User: What surface of the target does the binder cover?

Model: The target is peptide methionine sulfoxide reductase MsrB from Caulobacter vibrioides. The surface is made mostly of loops and mixes aromatic side chains with charged and polar ones. All structures and effects on binding here are computed predictions, presumably reasonable but never measured.

User: The target sequence is MTDAATLSTAGFDLTPPTEAERERLEANLTAEEARVLLHHGTEAPFCGGLLGEKSPGVYGCRLCGLPLFKHETKFESGTGWPSFYAPFAEDHVVGVRDTSYGMVRIETRCARCDSHQGHVFPDGPAPTRLRYCINSVSLQFVKAGAPLPDPLHRGDKIT

The starting minibinder, 63 residues long, is MTFEEMEELAEELKEAGETELYNSLKFTVEYMKELYREGKEEYDYQNALIYFLEKIEEFKARQ

This is the structural model for those sequences.
Amino acid sequence: MTDAATLSTAGFDLTPPTEAERERLEANLTAEEARVLLHHGTEAPFCGGLLGEKSPGVYGCRLCGLPLFKHETKFESGTGWPSFYAPFAEDHVVGVRDTSYGMVRIETRCARCDSHQGHVFPDGPAPTRLRYCINSVSLQFVKAGAPLPDPLHRGDKIT
Amino acid sequence: MTFEEMEELAEELKEAGETELYNSLKFTVEYMKELYREGKEEYDYQNALIYFLEKIEEFKARQ
Repeated sequence: MTDAATLSTAGFDLTPPTEAERERLEANLTAEEARVLLHHGTEAPFCGGLLGEKSPGVYGCRLCGLPLFKHETKFESGTGWPSFYAPFAEDHVVGVRDTSYGMVRIETRCARCDSHQGHVFPDGPAPTRLRYCINSVSLQFVKAGAPLPDPLHRGDKIT
Repeated sequence: MTFEEMEELAEELKEAGETELYNSLKFTVEYMKELYREGKEEYDYQNALIYFLEKIEEFKARQ
């Protein structure tokens, strides 16, 4: 099921990183980033650097750079984590059932590199009624007009 | 787990010299108390509780 070129609906190459590419990208993570992205940790409430980010732009996966959210869907939820009511593209995130600690949640992962991003809840605003509750350290912000980081050299760009 | 039990667990970090983690967990418990008072005991409360439990587990694993 994972053949050579898997393009998203937005034209991005979703082919997972190779083991070598993954090792290279992971080497640049801080211990906290690794705890969250690779080991499914939760960022402390109200401590994330992107909680108050309000500039126009795109929120990409911290590890592989795939756009996951955009400014237009970010909203003030009154919670301790950045919140979005929709992903950048529906096929850029995946939902995984999470029963950790006896609670049932739907984990959100990057569709390209499988890194942990946070969770999605059904208590968000119109139009989707969804709230993607995302760890700041799982994302990297790219201001509108700036080139995407493209660390996998896939030609990632907004067009 | 009660808020008193959470606070007792957090105090173990203070006694162990884990001051920054202790402050983070104390803040988290106070946030959970606020959510509880407001009747918001679902998704955000669960996230905060899981953060608390993750950090307690990590602390105990390195003792």

Would the I50T mutant, changed in helix 3, outcompete it?

Model: The starting design has no reliable pose, so binder Ile50 has no contacts to report. Yes, the mutant is predicted to win by a wide margin. Thr50 rests against target Tyr101 and hydrogen-bonds to target Arg105, suggesting that its hydroxyl helps locate the helix. I50T is carried forward.

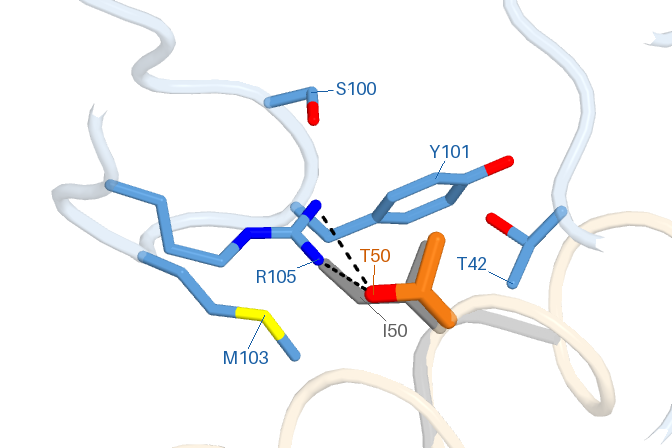
I50T near target Tyr101 and Arg105, with the old side chain gray, the new one orange and target residues blue. These views use one predicted model apiece and draw its polar contacts as dashes; a bond that most other predictions lack is treated as absent in the text.

User: Is the N47M mutant predicted to bind more strongly than the best design so far?

Model: Binder Asn47, in helix 3, touches target Trp81 and Phe121 and hydrogen-bonds to Arg105. Yes, predicted binding is stronger, and the mutation stays. Methionine gives up that hydrogen bond but also reaches target His119 and Cys133, probably filling the pocket better.

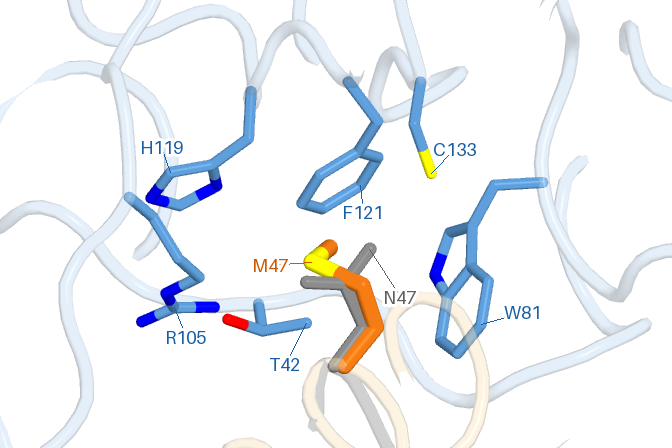
N47M among target Trp81, His119, Phe121 and Cys133.

User: Does T50I strengthen binding?

Model: It removes the threonine that meets target Tyr101 and Arg105. No, modelled binding gets much weaker, so Thr50 stays. Isoleucine touches target Tyr101, Met103 and Arg105 but cannot make the hydrogen bond, and binder Met47 loses target His119. The polar link seems worth more than extra hydrophobic bulk.

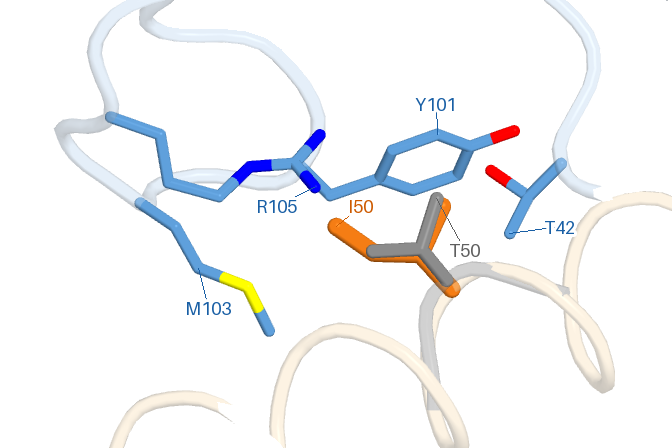
T50I beside target Tyr101, Met103 and Arg105.

User: Would F27N outcompete the best design so far?

Model: Binder Phe27, in helix 2, lies against target Phe46. Yes, the mutant is expected to win, and it is kept. Asn27 makes no lasting contact with the target, so the contacts do not explain the gain.

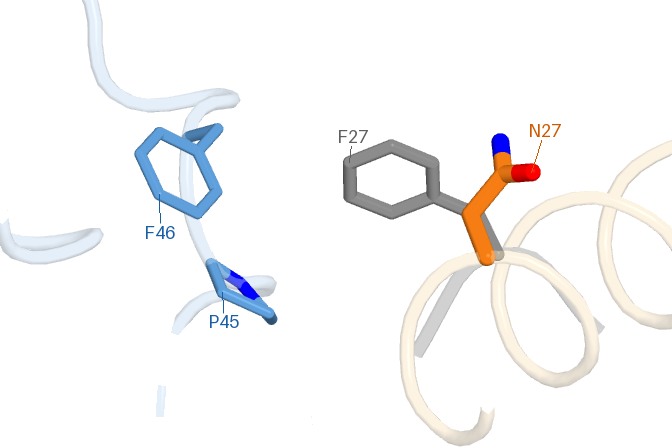
F27N near target Pro45 and Phe46.

User: Is S24H/T50I/E54Q predicted to bind more strongly?

Model: Binder Ser24, in helix 2, grazes target Ala44, and Thr50 meets target Tyr101 and Arg105. Binder Glu54, in helix 3, forms a salt bridge with target Arg35, hydrogen-bonds to Thr42 and touches Gly41 and Tyr101. No, predicted binding is far weaker, and the mutant is dropped. It has no dependable pose. T50I was harmful alone, but the effects of the other mutations cannot be separated.

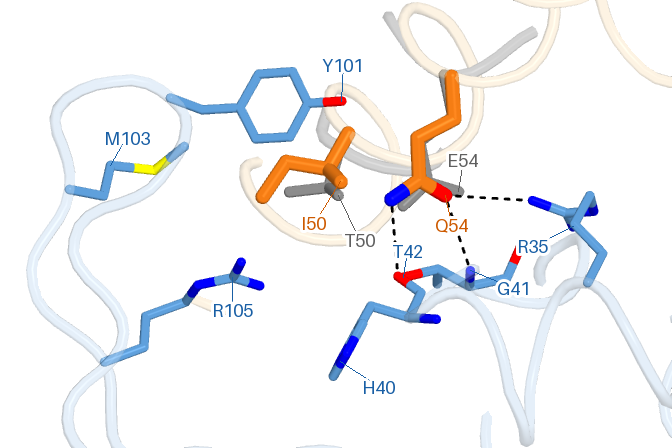
E54Q and T50I near target Arg35, Thr42, Tyr101 and Arg105.

User: Does S24K/M47E strengthen binding?

Model: Binder Ser24 brushes target Ala44, while Met47 sits among target Trp81, His119, Phe121 and Cys133. No, computed binding stays about the same, and the pair is not kept. Lys24 skims target Ala44 and Cys47. Glu47 loses target Cys133 but adds a salt bridge to Arg105 and a hydrogen bond to His119, and binder Asp44 now touches target Trp81. The polar gains may be offset by the cost of burying a charge, or by Lys24.

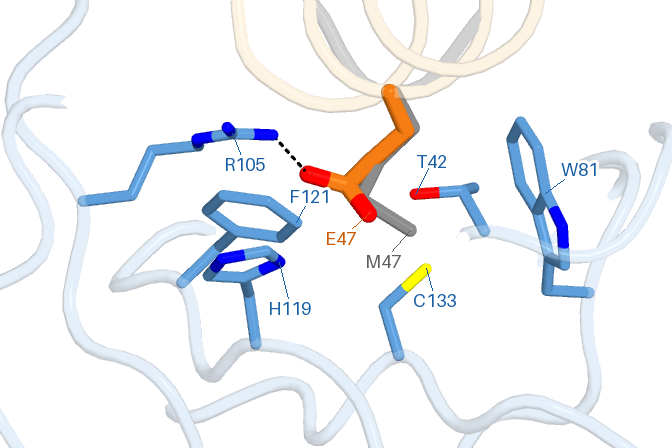
M47E among target Trp81, Arg105, His119 and Phe121.

User: Would M47E/E54Q outcompete the best design so far?

Model: Binder Met47 occupies that aromatic pocket, and Glu54 links target Arg35 with the loop around Thr42. Yes, the prediction is that it would, and both mutations go forward. Glu47 again pairs with target Arg105 and His119. Gln54 hydrogen-bonds to target Arg35 and the backbone of His40 and Thr42. Elsewhere, binder Asp44 nears target Asp123, and binder Glu57 leaves target Tyr101. An amide both donates and accepts hydrogen bonds, which may suit this loop, though neither mutation can take sole credit.

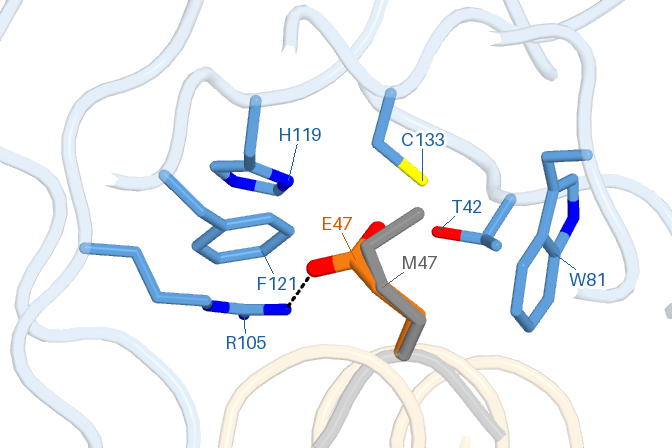
M47E, from M47E/E54Q, beside target Trp81, Arg105 and His119.

User: Is L13V/E47L predicted to bind more strongly?

Model: Binder Leu13, in helix 1, has no regular target partner, while Glu47 engages target Arg105 and His119 beside Trp81 and Phe121. No, it is predicted to bind much more weakly and is discarded. Val13 also stays off the target. Leu47 touches target Trp81, Phe121 and Cys133 without polar bonds, binder Leu49 loses target Met103, and binder Glu58 loses its salt bridge to target Arg35. A branched, nonpolar side chain may fit poorly, although L13V could also disturb the binder's fold.

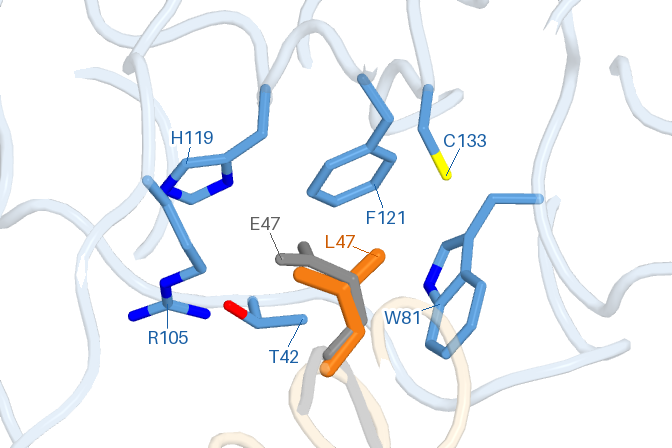
E47L among target Trp81, Phe121 and Cys133.

User: Does E47N strengthen binding?

Model: This changes only the glutamate paired with target Arg105 and His119. No, predicted binding gets weaker, so Glu47 remains. Asparagine still touches target Trp81 and Phe121 and hydrogen-bonds to Arg105, but loses the salt bridge and His119. Binder Gln46 and Glu57 pick up target Arg105 and Tyr101, respectively, without making up the difference. Reach and charge probably both matter.

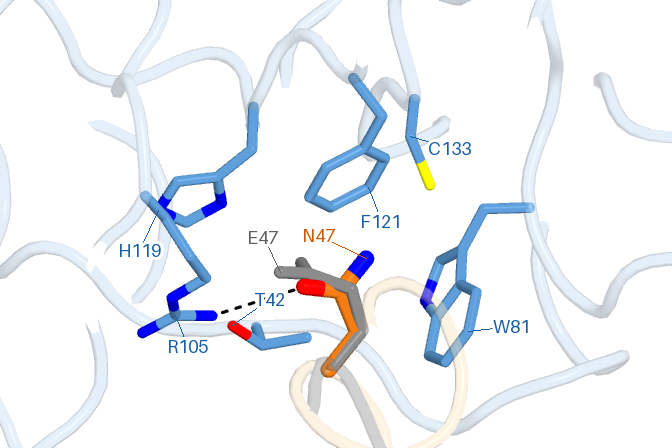
E47N near target Trp81, Arg105 and His119.

User: Would D44M outcompete the best design so far?

Model: Binder Asp44, in helix 3, touches target Thr79 and Trp81 and forms a salt bridge with Arg131, close to the negative Asp123. No, the mutant is expected to lose, so Asp44 stays. Methionine retains only target Thr79. Among other shifts, binder Tyr31 trades target Trp81 for Thr79. Losing the salt bridge apparently costs more than relieving the repulsion gains.

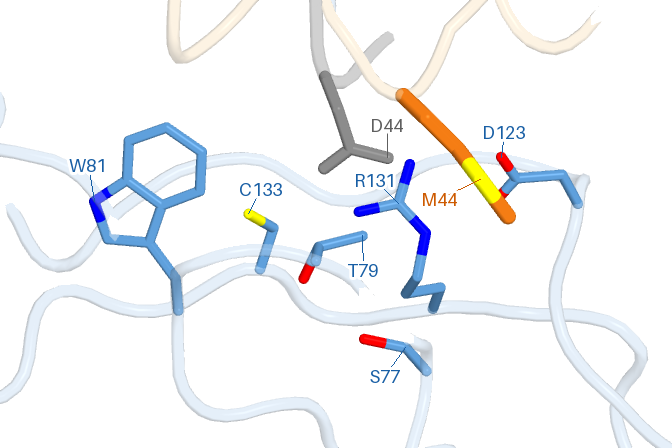
D44M near target Thr79, Trp81, Asp123 and Arg131.

User: Is Y43F/D44I/E47I predicted to bind more strongly?

Model: Binder Tyr43, in a loop, lies on target Phe121, Pro122 and Asp123. Binder Asp44 and Glu47 pair with target Arg131 and Arg105, respectively. No, modelled binding is far weaker, and none of these is kept. No convincing pose emerges, perhaps because the salt bridges are gone, but the individual effects are unresolved.

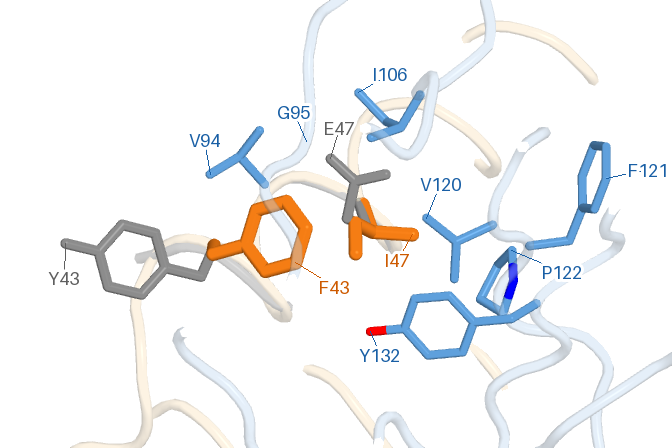
E47I and Y43F near target Phe121 and Pro122, with the old binder laid onto the new pose.

User: Does A48L/L53P/Q54L strengthen binding?

Model: All lie in binder helix 3. Ala48 grazes target Trp81, Leu53 leans on target Tyr101, and Gln54 bonds to target Arg35, His40 and Thr42. No, computed binding falls sharply, and the mutant is set aside. It cannot be placed with confidence. Proline may break the helix, while the leucines could crowd position 48 and remove the hydrogen bonds at 54.

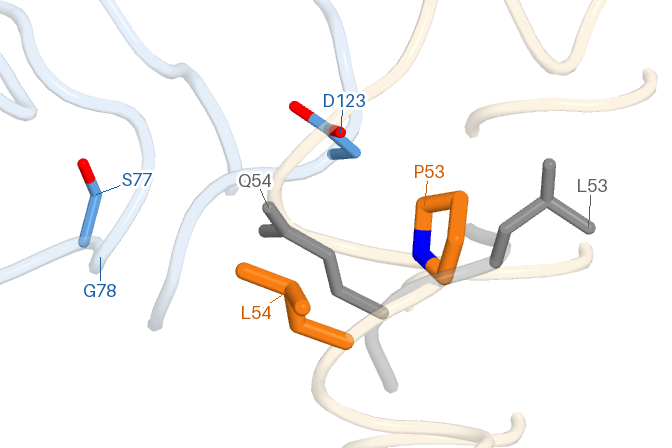
Q54L and L53P near target Ser77, Gly78 and Asp123, with the old binder laid onto the new pose.

User: Would K55A outcompete the best design so far?

Model: Binder Lys55, in helix 3, sits near target Arg35, another positive charge. Plausibly not; they are predicted to be evenly matched, so Lys55 stays. Alanine makes no persistent contact. Binder Glu57 gains target Tyr101 and binder Asp44 moves away from target Asp123, but binder Glu58 loses its salt bridge to target Arg35. These changes may cancel out.

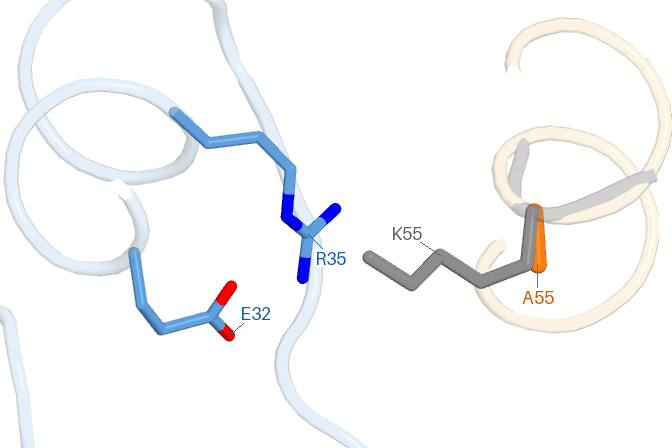
K55A near target Glu32 and Arg35.

User: Is K26M/N27K/E41T predicted to bind more strongly?

Model: Binder Lys26 and Asn27 are in helix 2 and Glu41 is in a loop, none in sustained contact with the target. Yes, predicted binding is stronger, and the mutations are kept. The new residues make no steady contacts either, leaving the gain unexplained. An effect on the binder's fold or overall charge is possible.

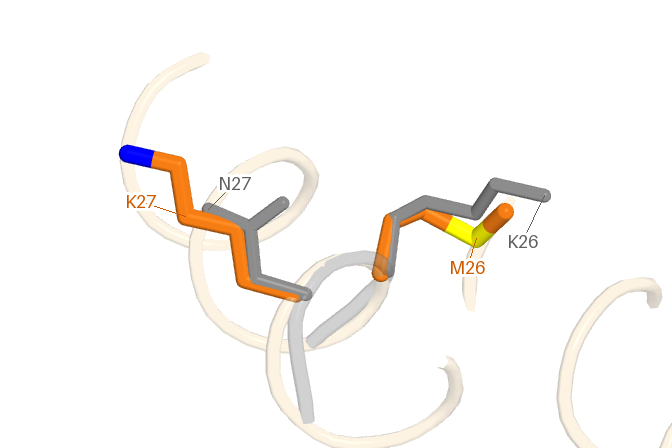
K26M and N27K, with no target residue close enough to be drawn.

User: Which design is best overall?

Model: That last mutant, which is predicted to bind far better than the start and has a confidently modelled interface. Relative to the start, it carries K26M/F27K/E41T/N47E/I50T/E54Q.

Its sequence is MTFEEMEELAEELKEAGETELYNSLMKTVEYMKELYREGKTEYDYQEALTYFLQKIEEFKARQ

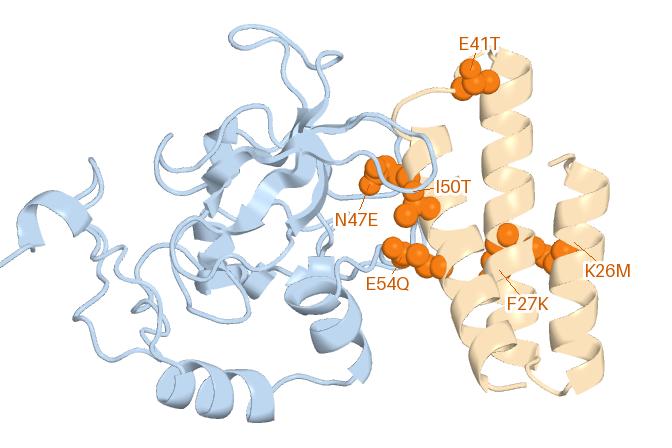
The final complex, with the target pale blue, the binder pale orange and side chains that differ from the start as orange spheres.

User: What does this target want from a binder?

Model: The predictions favor an interface carried by helix 3, with polar side chains meeting the target's arginines. That means threonine at 50 for target Arg105 and aspartate at 44 for target Arg131. Position 47 favors a side chain long enough to reach target His119: methionine and glutamate both beat asparagine, and glutamate also pairs with target Arg105. Glutamine at 54, favored together with Glu47, bonds to target Arg35 and the nearby loop backbone.

Around these, binder Tyr31 and Tyr51 cover target Pro45, Tyr43 covers target Phe121, and Leu49 and Leu53 meet target Met103 and Tyr101, though none was varied alone. The predictions disfavor isoleucine at 50, methionine at 44 and phenylalanine at 27. Branched hydrophobic residues at 47 and proline within helix 3 also look worth avoiding, although that evidence comes only from combined mutations.